# Reading a nanobody's interface with a Bet V I allergen

A glutamate stands out on a helix of the Bet V I allergen from Sordariomycetes, a negative charge beside a stretch of largely hydrophobic residues. This is the site the starting nanobody occupies. All structures and binding effects here come from computation, and none is a laboratory measurement.

Target: MDKEKTHEVVRVIDAPVSEVWAIISAFGSERLWFPGVVKSSLDGFGIGAVRTLTFDNGTVVHERLEVADPQTHTIRYLILDGVPNTTNPRGTLRPNGIEGDKTEFSWSGASDWTDPSFKPVLAGILDEMFKGCMDAVAQKLK

Starting nanobody: QVQLVESGGGLVQAEGSLRLSCLVSGDIFGLYLLGWYRQAPGKQREFVARILFTGTTRYADSVRGRFTISKDNSKKTLYLQMGSLQPEDTAVYYCRLDSLGTYWGQGTQVTVSS

The two are predicted to dock like this:
């Protein structure tokens, strides 16, 4: 199904793609790097596994891994809890190695919309979250 | 219903400090963005600082190093600690929440005398 992209952030990280991949592909260990996560766990293995993220504001999110391809460095996950005014909200991460031992890191969110008037608000939240997470990855790799 | 109530504004001399508070009430979605904006007379409302539900912060260049945004989840309160205040910081300061929609407080006046 073709999904409507809500937002995408693309940033260059001053680190090799193998190191960026090592952090983001460690599903279940997000407490170690993802800002605001105080507990994390993984139920299952590989495709179909569900991670649970508990944030310090009490929010709990469950996400099913749909794609984890080390050859293309692609991760895609479905947010099982849903996001208000959407259907099947998904995130996609794609770091790509570029010259100089750097990474062009793309992170996008997409969903079907039941009420698209809320799309700009969600896009603003995703913008800050993706940038903050990318900064956290970059900081870990300094 | 979501409500935002700012407090802590006032008159302060240049180089002084002030702390603004914004009490957030009502049911909000757990993925949210809180921020401060300001509007001086005759000017457009401008971004000052924002904090994501994760704790990640961002600042306008004009206030970086002088202002600190923070939140207290248990008190449902957003703060702006303002230091090294200058007359150009004089404005009405507004609390903003992005969650299931965009919500604004009524504003609190900050006046910095030289």
């Amino acid at each position: 199904m073709d999904k409507e992209k809500t937002h995408e952030v693309v940033r260059v990280i001053d680190a090799p793609v193998s190191e960026v991949w090592a952090i983001i592909s460690a599903f279940g260990s997000e407490r170690l790097w993802f800002p605001g996560v105080v507990k994390s766990s993984l139920d299952g293995f590989g495709i179909g596994a569900v991670r649970t993220l508990t944030f310090d504001n009490g929010t709990v999110v469950h996400e099913r891994l749909e794609v984890a391809d080390p050859q293309t460095h692609t991760i895609r996950y479905l947010i099982l809890d849903g996001v208000p005014n959407t259907t099947n909200p998904r995130g996609t991460l794609r770091p790509n190695g570029i010259e100089g031992d750097k990474t062009e890191f793309s992170w996008s969110g997409a969903s079907d919309w039941t009420d698209p008037s809320f799309k700009p608000v969600l896009a603003g939240i995703l913008d800050e979250m993706f940038k903050g997470c990318m900064d956290a990855v970059a900081q870990k790799l300094k | 219903q979501v409500q935002l109530v700012e407090s802590g504004g006032g008159l302060v001399q240049a180089e002084g400090s002030l702390r603004l508070s914004c009490l957030v009430s009502g049911d909000i979605f757990g993925l949210y963005l809180l921020g401060w904006y300001r509007q001086a007379p005759g000017k457009q409302r401008e971004f000052v600082a924002r904090i994501l539900f994760t704790g990640t912060t961002r600042y306008a260049d004009s206030v970086r190093g002088r202002f600190t945004i923070s939140k207290d989840n248990s008190k449902k309160t957003l703060y702006l600690q303002m230091g090294s205040l200058q007359p150009e910081d004089t404005a009405v300061y507004y609390c903003r929440l992005d969650s299931l929609g965009t919500y604004w407080g009524q504003g609190t006046q900050v006046t910095v005398s030289s």

Residues are numbered sequentially along each chain, not by an antibody scheme. The glutamate is the target's Glu128, which forms salt bridges with binder Arg50 and Arg58. Each candidate is made from, and compared with, the baseline, the best design so far. Edits are always in the binder.

## CDR1, between the helix and the Asn57 loop

What happens on changing leucine 33 to methionine, where the leucine packs against target Glu128?

Prediction: The modelled interaction gets stronger, and Met33 joins the baseline. It also rests on Glu128, and its unbranched side chain may fit there more easily. Elsewhere, binder Thr54 gains a backbone hydrogen bond with target Gly36, while binder Asp98 leaves target Val121.

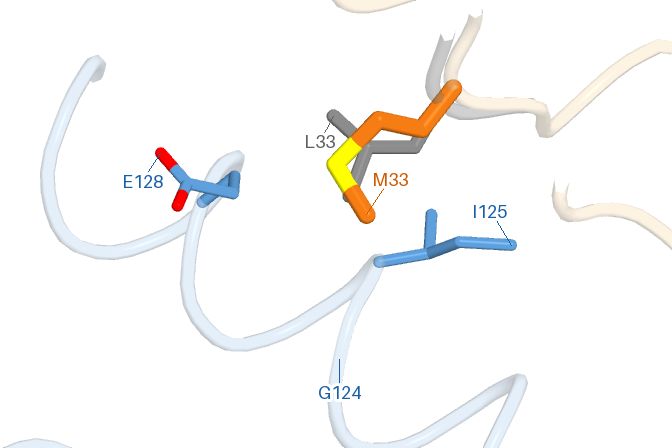
Leucine 33 to methionine near Gly124, Ile125 and Glu128, with the old side chain gray, the new one orange and target residues blue. The close-ups each come from a single predicted structure, whose polar contacts are dashed; only those that persist from model to model count as bonds in the text.

What about glycine 30 to threonine, where the glycine's backbone hydrogen-bonds to target Asn57?

Prediction: This is predicted to be strongly deleterious, and the candidate cannot be placed reliably on the target. The loop may need a backbone shape that glycine adopts easily, or may lack room for a side chain.

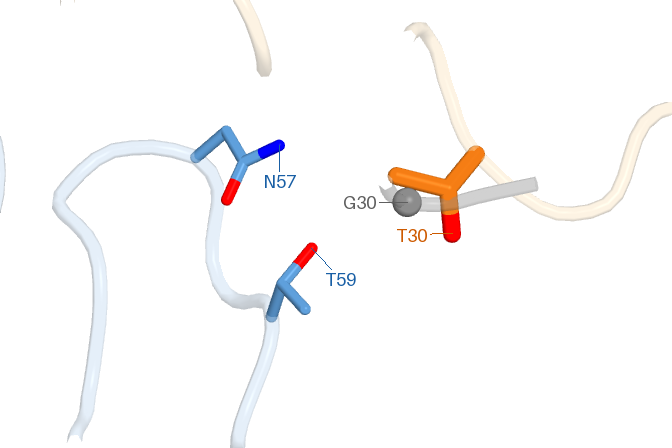
Glycine 30 to threonine, overlaid on the baseline pose, with target Asn57 and Thr59.

Tyr32 only grazes target Asn57 and Ile125. What follows from tyrosine 32 to threonine?

Prediction: Predicted affinity falls. Thr32 keeps just a faint contact with Asn57. Binder Gly30 gains a hydrogen bond to target Thr59 and binder Asp98 returns to Val121, so the contacts do not explain the decline.

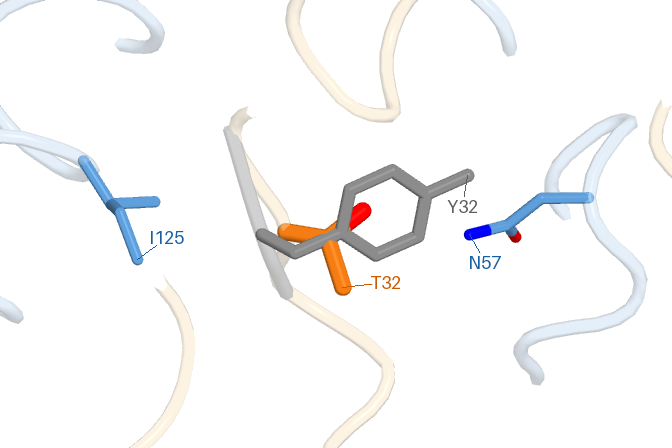
Tyrosine 32 to threonine, with target Asn57 and Ile125.

Leu31 lightly brushes target Ile125. How does leucine 31 to isoleucine fare?

Prediction: It is predicted to destabilize the complex severely, leaving the binding geometry uncertain. The two side chains are the same size, but isoleucine branches closer to the backbone, which may distort this loop.

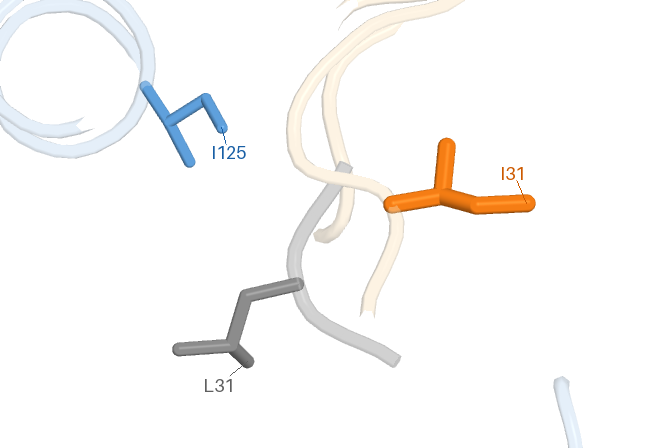
Leucine 31 to isoleucine, overlaid on the baseline pose, with target Ile125.

What does tyrosine 32 to aspartate do to the light contact with target Asn57 and Ile125?

Prediction: The edit is predicted to be neutral, so Tyr32 stays. Asp32 skims Ile125. Binder Leu31 settles against target Thr59 and Val61, and Gly30 bonds to Thr59, while binder Thr54 and Asn73 lose contacts with target Phe55 and Asp56, respectively. These shifts may cancel, and the ring seems dispensable.

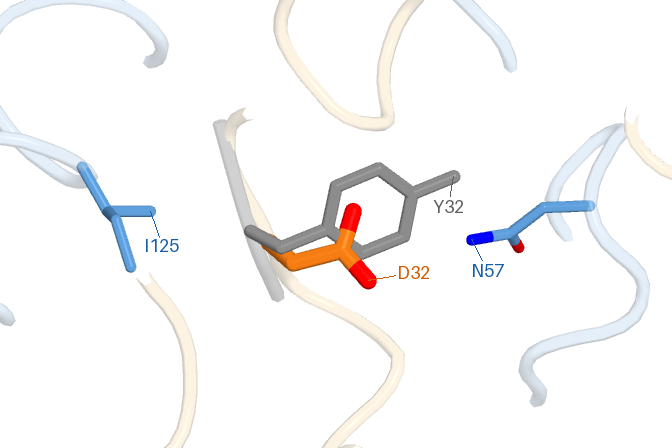
Tyrosine 32 to aspartate, with target Asn57 and Ile125.

## CDR3 at Pro84

Leu100 lies against target Pro84. What is the effect of leucine 100 to arginine?

Prediction: Predicted affinity is essentially unchanged, and the baseline stands. Arg100 still packs on Pro84, probably because its hydrocarbon stem can stand in for leucine. Binder Asp98 gains contact with target Val121 and Ile125, but the Thr54 bond to Gly36 disappears.

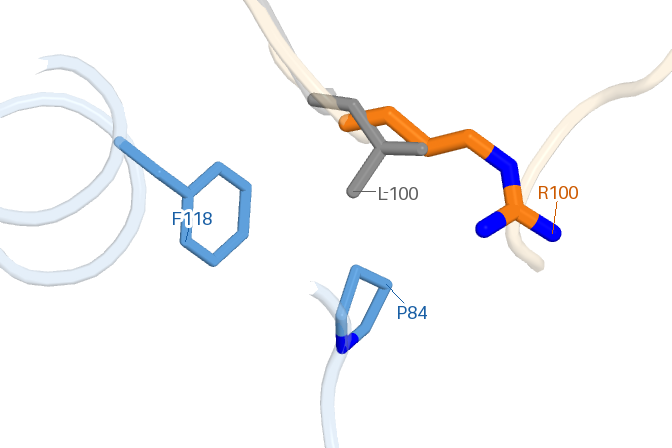
Leucine 100 to arginine, with target Pro84 and Phe118.

## CDR2 and CDR1 along the hydrophobic surface

Leu52 sits against target Glu128 and Met129. What comes of leucine 52 to tyrosine?

Prediction: The modelled interaction gets much weaker, and no dependable arrangement emerges. A rigid ring with a hydroxyl may be too bulky for this spot against the helix.

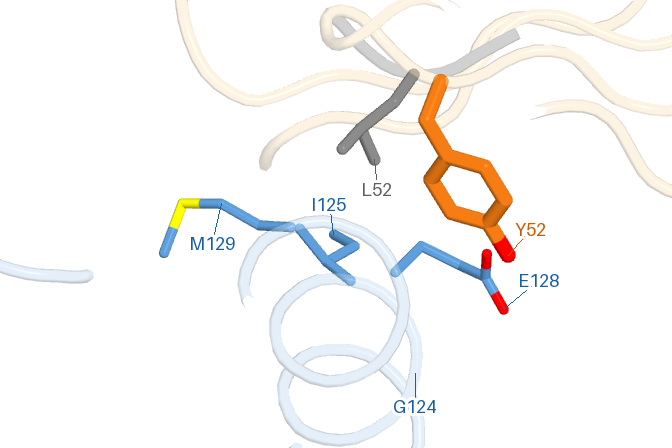
Leucine 52 to tyrosine, with target Gly124, Ile125, Glu128 and Met129.

Phe29 packs on target Val83 and Pro84, while Thr54 packs on target Pro35 and Phe55 and bonds to Gly36. What if phenylalanine 29 to methionine is combined with threonine 54 to serine?

Prediction: The pair is predicted to weaken binding greatly. Met29 finds no lasting contact, and Ser54 only grazes threonine's partners. Binder Gly30 and Asn73 lose their hydrogen bonds to target Asn57 and Asp56. Losing the ring, the methyl group or both could be responsible.

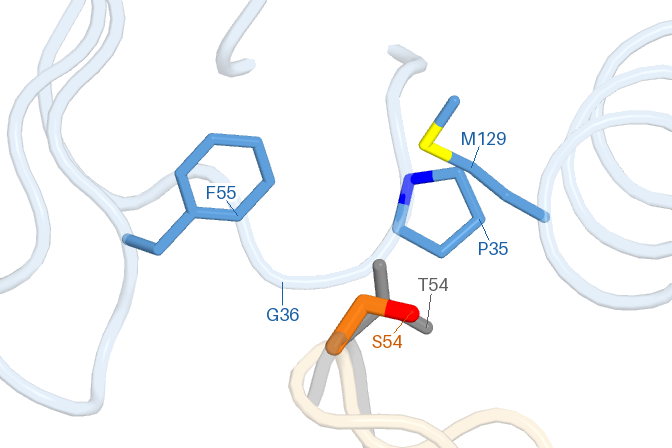
Threonine 54 to serine, with target Pro35, Gly36, Phe55 and Met129.

How does phenylalanine 29 to tryptophan play out where the ring meets target Val83 and Pro84?

Prediction: It is predicted to strengthen binding, and Trp29 enters the baseline. It keeps both partners and also reaches target Phe118 and Leu122. The larger ring system spans loop and helix, probably burying more hydrophobic surface.

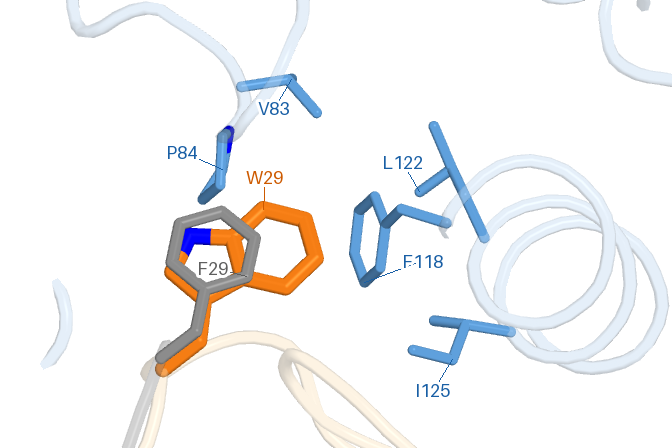
Phenylalanine 29 to tryptophan, with target Val83, Pro84, Phe118, Leu122 and Ile125.

Leu31 now skims target Thr59, Val61 and Ile125, and Leu100 rests on target Pro84. What results from leucine 31 to tryptophan together with leucine 100 to valine?

Prediction: The combination is predicted to stabilize the complex, and both edits carry forward. Trp31 packs against target Val61, Ile79 and Met129, apparently filling space between strands and helix. Val100 keeps Pro84 and adds target Phe118. Both make plausible hydrophobic gains, but neither is tested alone.

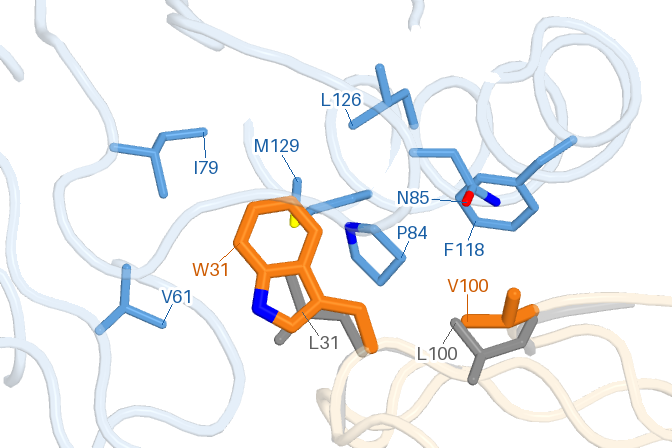
Leucine 31 to tryptophan and leucine 100 to valine, with target Val61, Ile79, Pro84, Asn85, Phe118, Leu126 and Met129.

Phe53 contacts target Phe55 and Met129. What happens with phenylalanine 53 to leucine?

Prediction: Predicted affinity falls sharply. Leu53 keeps Phe55 but loses Met129, suggesting that a ring is needed to span both. Binder Gly30 loses its bond to Asn57, and binder Thr56 leaves target Pro35. New contacts, from binder Tyr32 to Asn57 and from Met33 to target Gly124 and Ile125, do not compensate.

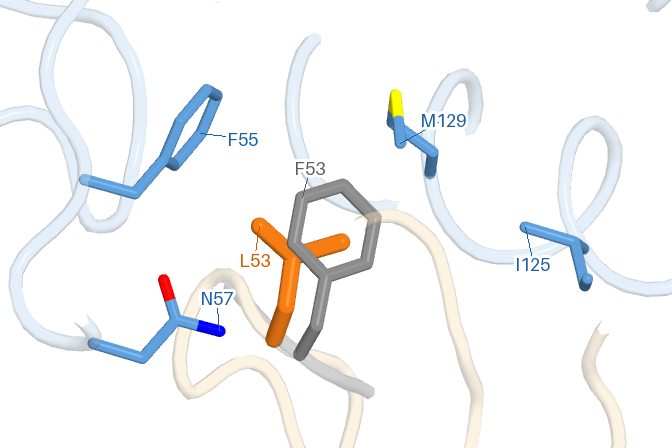
Phenylalanine 53 to leucine, with target Phe55, Asn57, Ile125 and Met129.

Trp29 lies across target Val83, Pro84, Phe118 and Leu122. What about tryptophan 29 to serine?

Prediction: This is predicted to be highly deleterious, with the nanobody's placement in doubt. A small polar side chain presumably cannot cover the nonpolar patch that aromatic rings occupy here.

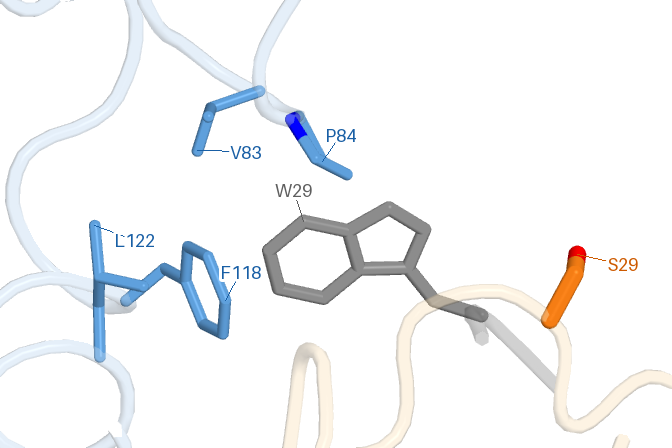
Tryptophan 29 to serine, overlaid on the baseline pose, with target Val83, Pro84, Phe118 and Leu122.

## The residues around Glu128 and Met129

Trp31 packs on target Val61, Ile79 and Met129, while Arg58 pairs with target Glu128 and lies near the similarly charged target Lys131. What follows from tryptophan 31 to serine plus arginine 58 to glycine?

Prediction: The edits are predicted to destabilize the complex greatly, and no trustworthy pose remains. They remove both a large hydrophobic group and a salt bridge partner, so the cost cannot be assigned to either.

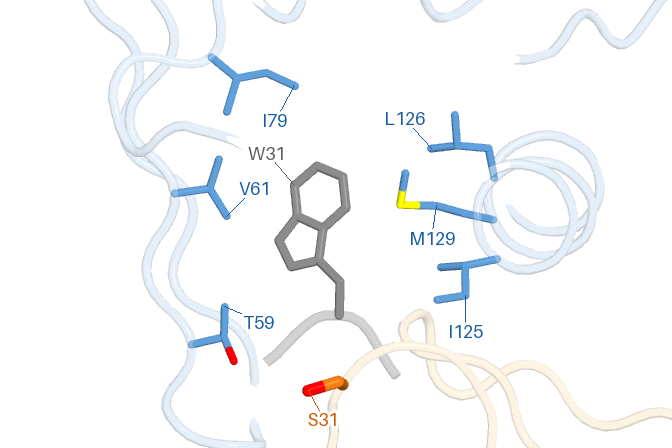
Tryptophan 31 to serine, overlaid on the baseline pose, with target Thr59, Val61, Ile79, Ile125, Leu126 and Met129.

How does leucine 52 to serine fare where the leucine meets target Glu128 and Met129?

Prediction: The modelled interaction gets weaker. Ser52 hardly reaches Glu128 and loses Met129, and binder Thr56 leaves Pro35. Binder Trp31, Phe53 and Thr54 gain contact with target Leu126, Ile125 and Met129, respectively, perhaps partly filling the gap. Taken with the tyrosine result, this suggests a medium-sized nonpolar side chain fits best.

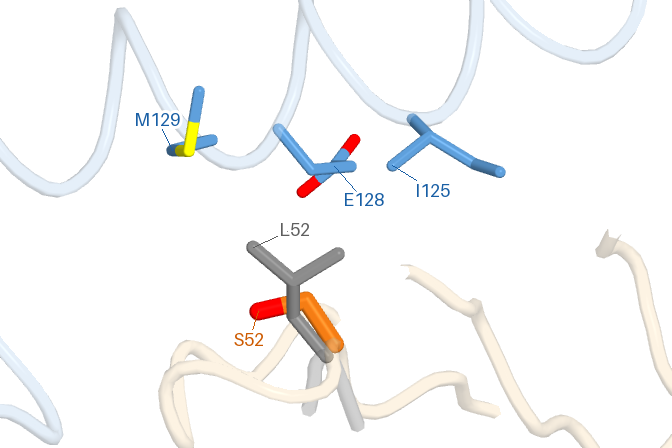
Leucine 52 to serine, with target Ile125, Glu128 and Met129.

What does phenylalanine 53 to serine do where the ring touches target Phe55 and Met129?

Prediction: It is predicted to weaken binding substantially, and the complex cannot be modelled with confidence. As with leucine, the likely problem is the missing aromatic surface.

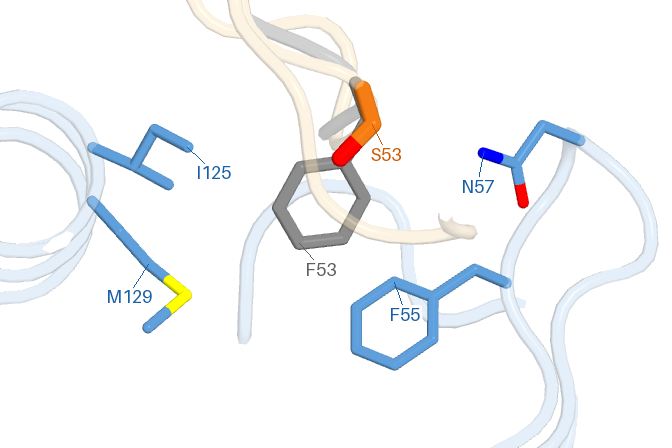
Phenylalanine 53 to serine, with target Phe55, Asn57, Ile125 and Met129.

## What this target wants

The best design carries phenylalanine 29 to tryptophan, leucine 31 to tryptophan, leucine 33 to methionine and leucine 100 to valine. It is predicted to bind much more strongly than the start, and its interface is modelled with confidence.

Best design: QVQLVESGGGLVQAEGSLRLSCLVSGDIWGWYMLGWYRQAPGKQREFVARILFTGTTRYADSVRGRFTISKDNSKKTLYLQMGSLQPEDTAVYYCRLDSVGTYWGQGTQVTVSS

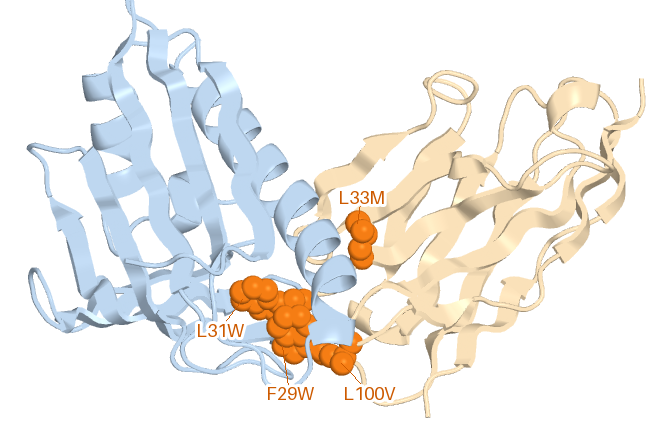
The whole final complex, with the target pale blue, the binder pale orange and side chains that differ from the start as orange spheres.

The predictions favor aromatic side chains on the target's hydrophobic surface. Binder Trp29 covers target Val83, Pro84, Phe118 and Leu122, and binder Phe53 spans target Phe55 and Met129. Binder Trp31 reaches target Val61, Ile79 and Met129, though its predicted benefit is seen only together with Val100.

At target Glu128, they favor flexible Met33 and medium-sized Leu52 in the binder. The salt bridges from Arg50 and Arg58 persist, as does Thr54 against target Pro35, Gly36 and Phe55, but their individual worth is untested. Binder position 100 accepts varied side chains against Pro84, and position 32 tolerates aspartate but not threonine.

The predictions favor keeping Gly30 beside target Asn57, and avoiding isoleucine at 31, tyrosine or serine at 52, and smaller, nonaromatic side chains at 29 and 53.